Designing a minibinder for a Cytophagales SRPBCC domain protein

A site rich in aromatic and aliphatic side chains poses a chemical problem: a binder must cover greasy surface closely while accommodating the polar and charged groups scattered across it. Here that site belongs to a ligand-binding SRPBCC domain-containing protein from Cytophagales, and the binder has 77 residues.

Target sequence: MRILVSTRVQASCLVVKSGFTEQLFLSLNPPFPPVKLLRFDGCEKGDWVALDLNFLLFRQQWISEITEVSEEAASWSFVDIGRKLPFFLKTWEHRHSVKQVGEGAEIVDAIRFTTGSLVSDLLLYPILWVQFLYRKPIYKRWFNKKPA

Starting binder: MESRRERARELARAMQMMQFLMFIAFFVAMALLSRLASAGDDDKESLREQLEEVLELLAKLLEELLRDVREYEEAYR

Predicted starting complex, target first:
């Protein structure tokens, strides 16, 4: 299954790139499950992110590795691959892209995932899709503010 | 300002609860599908009715959650 969510912001690509920090990643956590950040190396190739996910009745881990980074004059992107995933997911690939558009930028979250079954993919899709829609106001909060 | 911050907290709690319920519905639907795959004919109709109820709940939760996300986004325009 594929999820694609795009957000326009007022900050430039360079400003957005510099804002991809641990604090932003913590603020991008979905409404549910609650997440505890166990490890955050950064956004460079070979960097790892590890999360503890609290589903209230049980806990799961999510461990990702950044496998690609690409930077051009007007764009920046990186890819993380799920190395350890919740039991209901088999594969996870998340491309994070930031592209200069006029004086602002476009942030794109592009996800490819499978549960191993079309039926469970379709059931999980709306749940995950909303989690990425939830990011849009957070990106705007972080990157549309004028200096105080 | 305080009123706007309080509304944002209310929306966050509501979205958290709805996502929790959506995950519960997802896990229940997966369990019902597994039971349907191995069920005898006598049990299949009851399991299909339960599955339909769970899928309707998931759809309703999605609709309500999308409304809350849009309101949350408007708070940061």

The binder's first helix faces phenylalanine-rich target loops and the helical surface around target Ile127. Its second follows the target from Pro126 to Arg141. All structures, and all verdicts on binding, are computed rather than measured. Each variant carries substitutions in the binder and is compared with the working design, the best so far.

Would dropping the variant with F23Y, L55Q and L58Q mean missing a better binder?

Prediction: No, it should bind about the same. Binder Tyr23 trades packing on target Phe88 for a hydrogen bond to Gln131. Binder Gln58 gives up target Ile127 for a hydrogen bond to the backbone of Leu123, against which binder Gln55 now rests. These exchanges may cancel out, and the starting design stays.

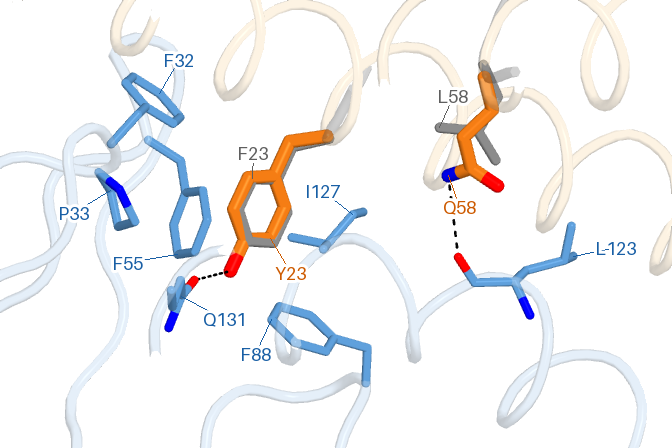
F23Y and L58Q near target Phe88, Leu123 and Gln131, with old side chains gray, new ones orange and target residues blue. Here and below, any dashes link polar atoms that lie close in one sampled model; a bond that most other predictions lack is treated as absent in the text.

Are Q19R, F27D and L55I expected to increase affinity?

Prediction: No, a large decrease is expected. No reliable bound arrangement emerges, so the cause is uncertain. Charges plausibly fit poorly where binder Gln19 hydrogen-bonded to the target and binder Phe27 met target Phe58, Phe87 and Phe88.

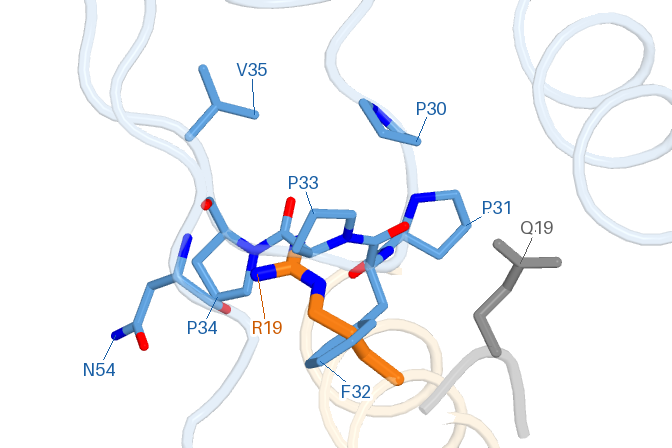
Q19R laid onto the earlier design's pose, near target Pro31 and Phe32.

Would M22L, F26L and Y76I make the binder better?

Prediction: Probably not; it looks far worse. Binder Leu22 keeps target Ile127, but binder Leu26 misses target Phe88, and position 76 shifts from target Arg141 to Pro137. Binder Gln19 also loses a hydrogen bond. Removing the aromatic rings may matter, though neither change is isolated.

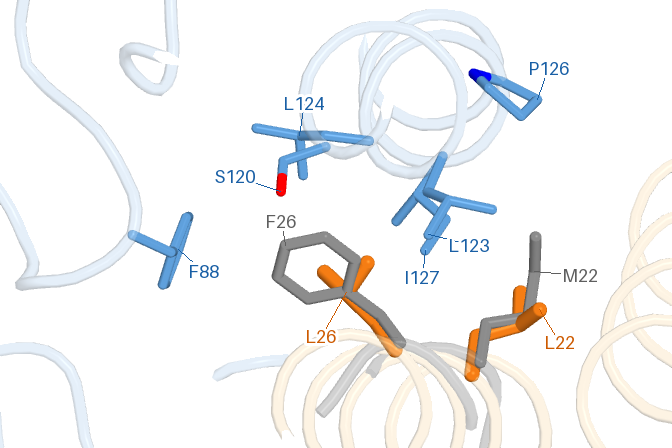
F26L and M22L beside target Phe88, Leu124 and Ile127.

Is the variant with F20L, F23A and L58Y a poorer binder than the working design?

Prediction: Yes, it is modelled as poorer. Binder Phe23 spanned target Phe32, Pro33, Phe55, Phe88 and Ile127, whereas alanine reaches only Phe32, probably leaving a gap. Binder Leu20 loses target Leu56, and a new hydrogen bond from binder Tyr58 to the target backbone apparently cannot compensate.

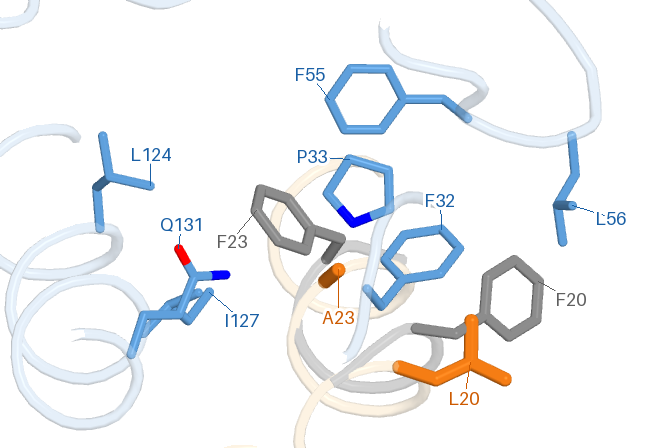
F23A and F20L among target Phe32, Phe55 and Leu56.

Is binding impaired by A12Q, L58Q and R77N?

Prediction: Not at all; computed binding is enhanced, and this becomes the working design. The contacts do not explain why. Binder Gln12 only grazes target Tyr134, position 58 loosens its hold on target Ile127, and position 77 has no lasting partner. Removing a positive charge may help at the end facing target Lys140 and Arg141.

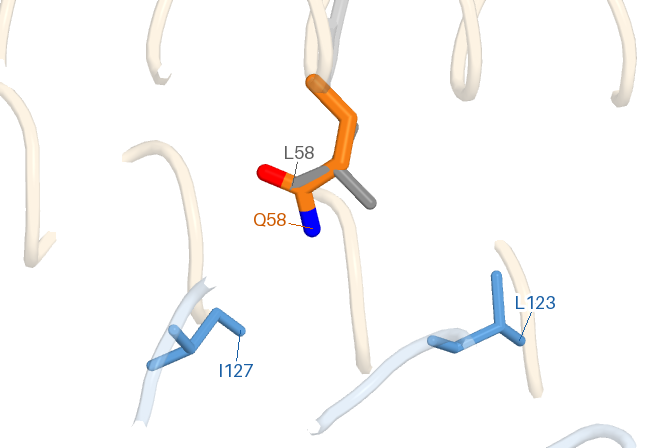
L58Q beside target Leu123 and Ile127.

Would leaving out the variant with Q16G, Y72F and E73D mean missing a better binder?

Prediction: Yes, it is expected to bind better, and all three substitutions carry forward. Lacking the hydroxyl, binder Phe72 adds target Ile138 to Tyr134 and Pro137, while binder Asp73 keeps the salt bridge to target Lys140. Binder Tyr76 also settles against target Pro137 and Ile138. Closer nonpolar packing here may outweigh the contact that position 16 largely loses with target Pro31.

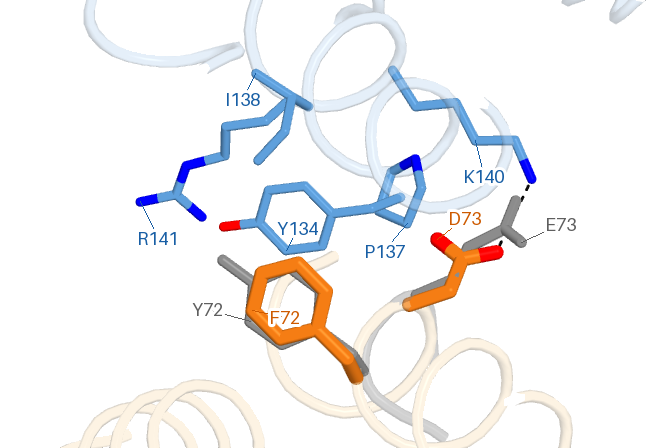
Y72F and E73D with target Pro137, Ile138 and Lys140.

Should Q19L, F20D and L32I raise affinity?

Prediction: No, little change is expected. Binder Leu19 replaces hydrogen bonds to target Gln131 and the Ile127 backbone with packing on Pro31 and Gln131, perhaps an even trade. Binder Asp20 retains target Phe32 but loses Leu56, and binder Ile32 stays off the interface.

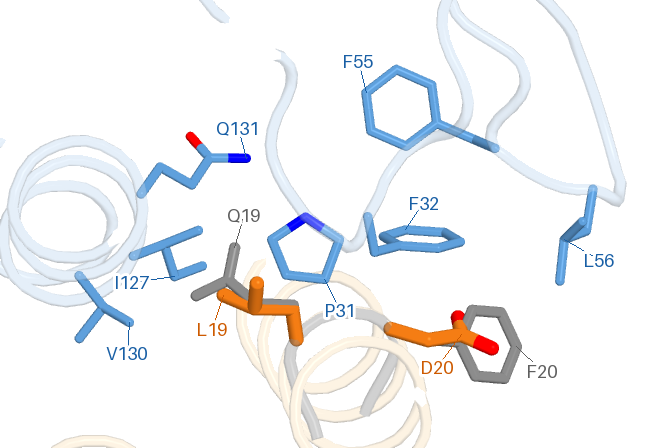
Q19L and F20D near target Pro31, Phe32 and Gln131.

Would F26M, F72Y and N77Q improve the binder?

Prediction: Probably not; it looks worse. Binder Met26 keeps all the ring's partners, which points suspicion elsewhere. Binder Tyr72 loses target Ile138. In the working design, binder Asn77 now hydrogen-bonds to the target backbone at Pro137 and Arg141, and the longer glutamine fails to do so.

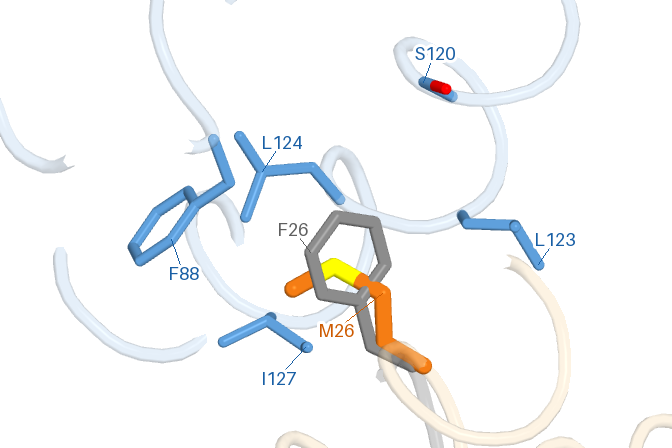
F26M against target Phe88, Leu123 and Leu124.

Does the variant with Q12I, F20Y and F72Y bind more poorly than the working design?

Prediction: Yes, poorer binding is predicted. Binder Ile12 cannot make the hydrogen bond that glutamine now offers target Tyr134, while binder Tyr20 keeps the same partners. Binder residues 72 and 76 again lose target Ile138, suggesting that a hydroxyl at 72 disturbs this patch.

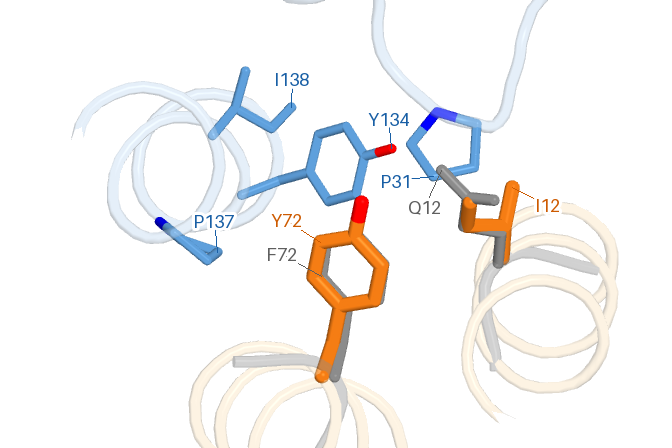
F72Y and Q12I around target Tyr134 and Ile138.

Do L62G, D73I and N77M impair binding?

Prediction: Yes, modelled binding is impaired. Glycine at binder position 62 leaves no side chain to meet target Pro126 and Trp129. Binder Ile73 and Met77 still touch the target, but the salt bridge and the asparagine's hydrogen bonds are gone. Any of these losses could contribute.

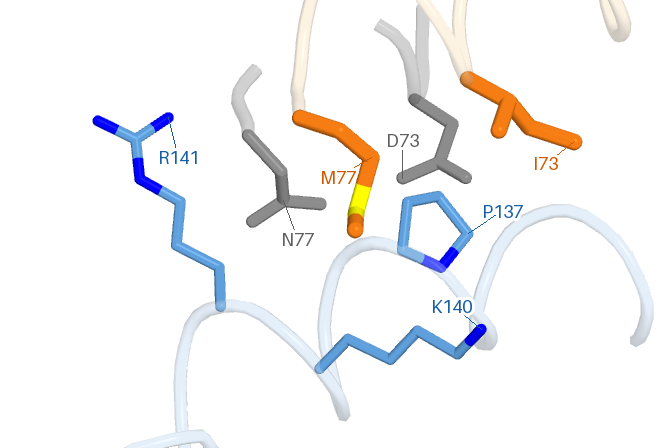
N77M and D73I beside target Pro137, Lys140 and Arg141.

Would discarding the variant with M15R, D73F and Y76V mean losing a better binder?

Prediction: No, predicted binding falls sharply, and the binder cannot be placed with confidence. A charge replaces the methionine that lay on target Pro31 and Tyr134, the acid paired with target Lys140 disappears, and position 76 loses its ring. Their separate effects are unknown.

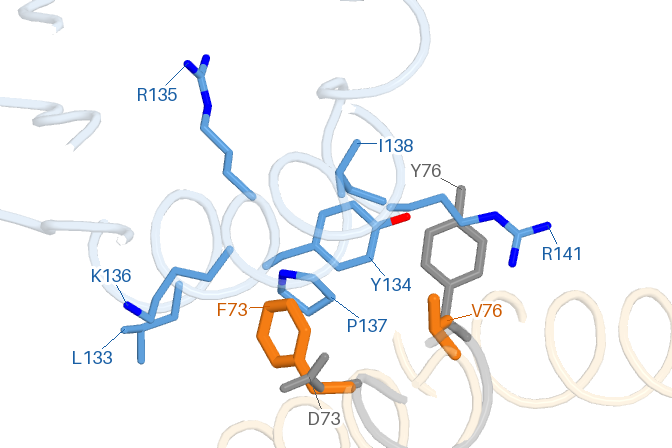
Y76V and D73F laid onto the earlier design's pose, near target Pro137, Ile138 and Arg141.

Is higher affinity expected from Q19S, L33P and N77V?

Prediction: No, a large drop is expected. Binder Ser19 and Val77 both lose their predecessors' hydrogen bonds to the target. Binder position 33 had little contact to lose, but proline lacks a backbone NH and may disrupt the first helix.

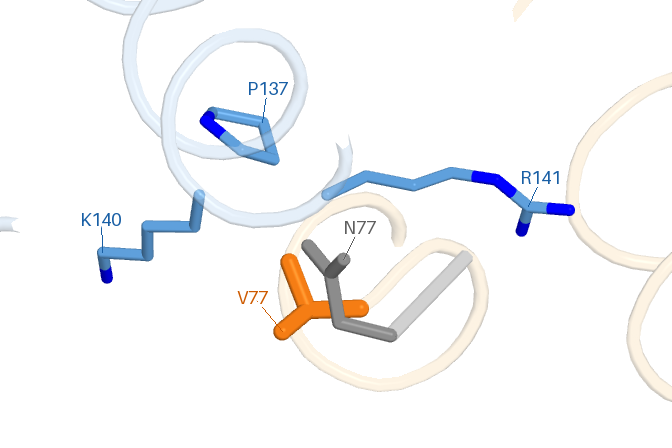
N77V near target Pro137, Lys140 and Arg141.

Would F23G, F27Y and Q58L make a better binder?

Prediction: Probably not; it looks much worse. Binder Gly23 abandons target Phe32, Phe55, Phe88 and Ile127, and binder Tyr27 keeps only target Phe87. Binder Leu58 merely brushes the surface. Lost aromatic packing is a likely cause, and glycine may also loosen the helix.

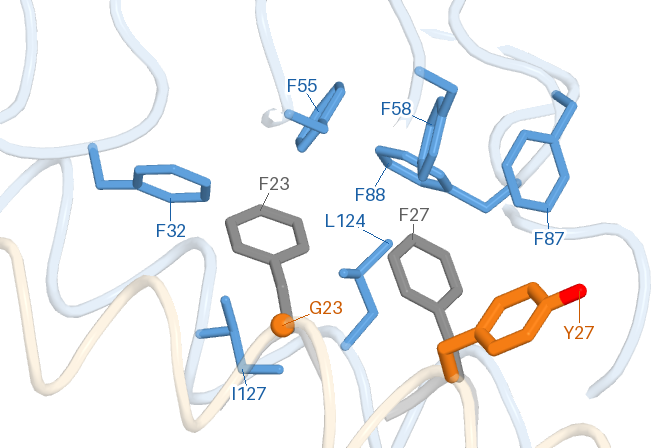
F23G and F27Y among target Phe55, Phe58, Phe87 and Phe88.

Is the variant with M22E, I24W and L62W a poorer binder?

Prediction: No, it is modelled as equivalent and is not carried forward. Binder Trp24 gains packing on target Leu57, while binder Glu22 loses target Pro126. Binder Trp62 meets target Pro126 and Trp129 just as leucine did, so the added bulk brings no evident net benefit.

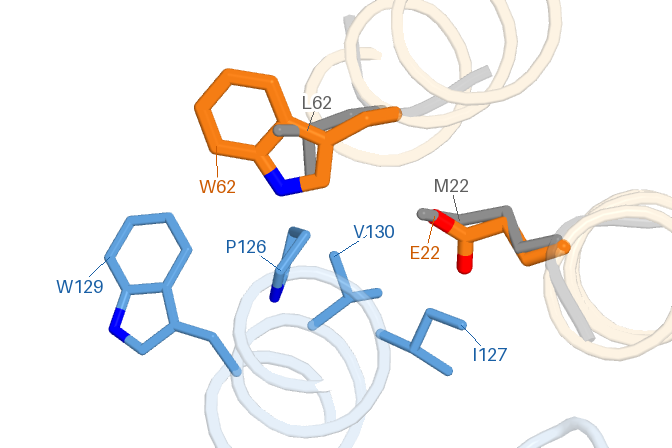
L62W and M22E with target Pro126, Ile127 and Trp129.

Is binding weakened by Q19N, L55V and D73M?

Prediction: Yes, it is expected to weaken. Binder Asn19 keeps an amide but seems too short for glutamine's hydrogen bonds. Binder Met73 lies on target Lys136 and Pro137, with no charge to pair with Lys140. Binder position 55 remains marginal.

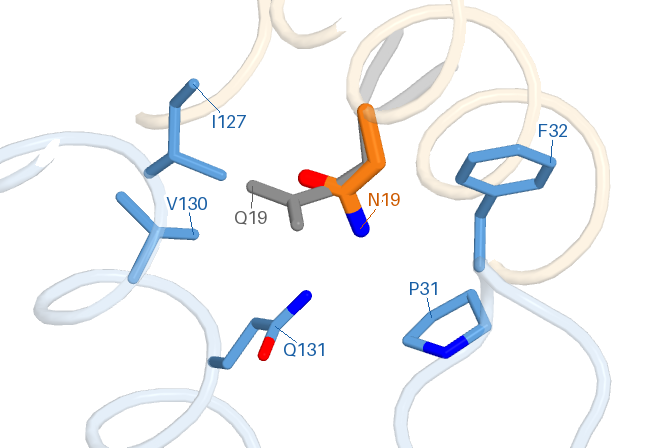
Q19N near target Phe32, Ile127 and Gln131.

Would skipping the variant with F20Q, F23L and L62F mean missing a better binder?

Prediction: No, computed binding declines. Binder Gln20 loses target Leu56 and binder Leu23 loses target Phe88, although binder Phe62 adds target Val130. Removing neighboring rings together may leave the target's loops too thinly covered.

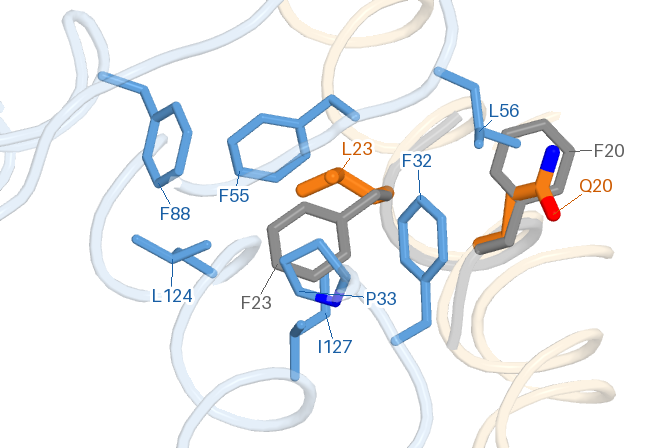
F23L and F20Q beside target Phe32, Leu56 and Phe88.

Are Q19L, F20N and F26K expected to increase affinity?

Prediction: No, it should stay about level. Binder Lys26 loses target Phe88 and Ile127, yet lies along Leu123 and Leu124 and hydrogen-bonds to Ser120. A hydrocarbon stem with a polar tip may suit this spot. Binder Leu19 again swaps hydrogen bonds for packing, and binder Asn20 retains target Phe32.

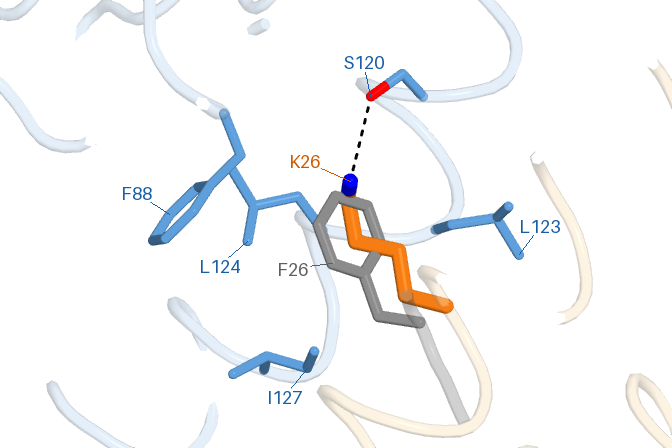
F26K with target Ser120, Leu123 and Leu124.

Would F23L, L33D and V69I make the binder better?

Prediction: Probably not; it looks unchanged. Binder Leu23 holds only target Phe32 and Phe55, binder Ile69 gains packing on target Leu133, and binder Asp33 stays peripheral. Leucine at 23 is thus tolerable in this combination, possibly because binder Phe20 remains or the new packing compensates.

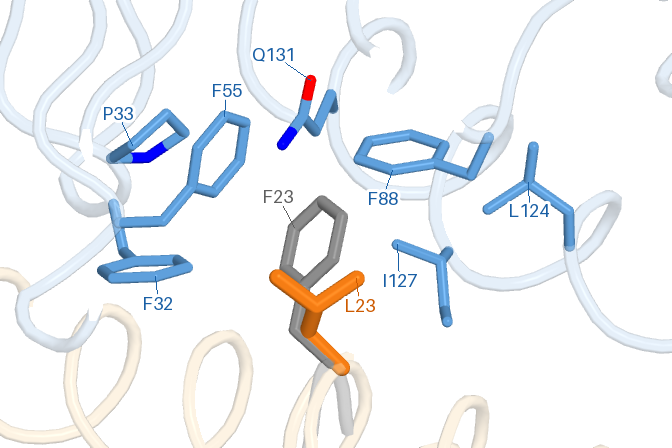
F23L among target Phe32, Phe55 and Phe88.

Does the variant with Q19M, F20A and F26Y bind less well than the working design?

Prediction: No, equivalent binding is predicted. Binder Met19 spreads over target Pro31, Phe32, Val130 and Gln131, and binder Tyr26 hydrogen-bonds to target Ser120. These contacts may offset the loss of glutamine's hydrogen bonds and of the ring at binder position 20.

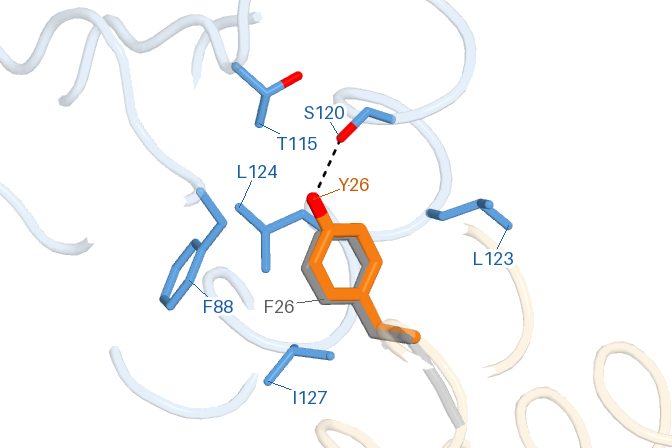
F26Y near target Phe88, Ser120 and Leu124.

The best design overall carries A12Q, Q16G, L58Q, Y72F, E73D and R77N. It is predicted to be far better than the start, with a confidently modelled interface.

Final binder: MESRRERARELQRAMGMMQFLMFIAFFVAMALLSRLASAGDDDKESLREQLEEVLELQAKLLEELLRDVREFDEAYN

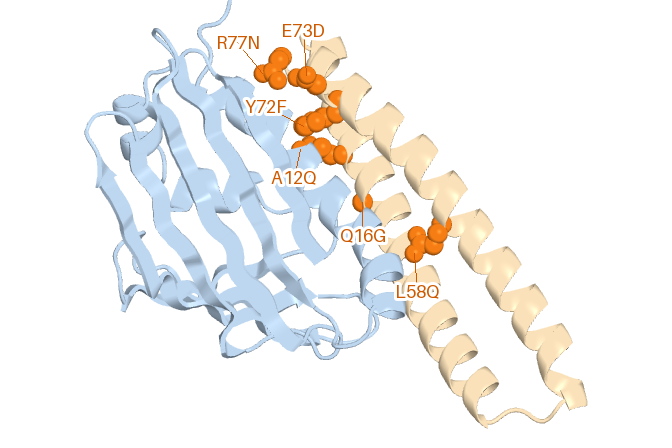
The final complex, with the target pale blue, the binder pale orange and side chains that differ from the start as orange spheres.

Because substitutions come in groups, preferences at single positions are inferences. On the binder's first helix, the predictions favor large nonpolar side chains against the target's aromatic loops, especially binder Phe23 and Phe27, with binder Met15 covering target Pro31 and Tyr134. Position 23 can accept tyrosine and sometimes leucine. Position 19 suits glutamine for hydrogen bonding, or leucine or methionine for packing. Positions 20 and 26 tolerate polar replacements in some combinations.

Along the second helix and its tail, the predictions favor hydrophobic residues at 62, 65 and 66, and binder Phe72 and Tyr76 over target Pro137 and Ile138. They also favor an acid at 73 facing target Lys140, and asparagine at 77 reaching the target backbone. They disfavor variants with tiny side chains at 23 or 62, serine, asparagine or arginine at 19, charge at 15 or 27, tyrosine at 27, proline within the first helix, or loss of the acid at 73 or the ring at 76.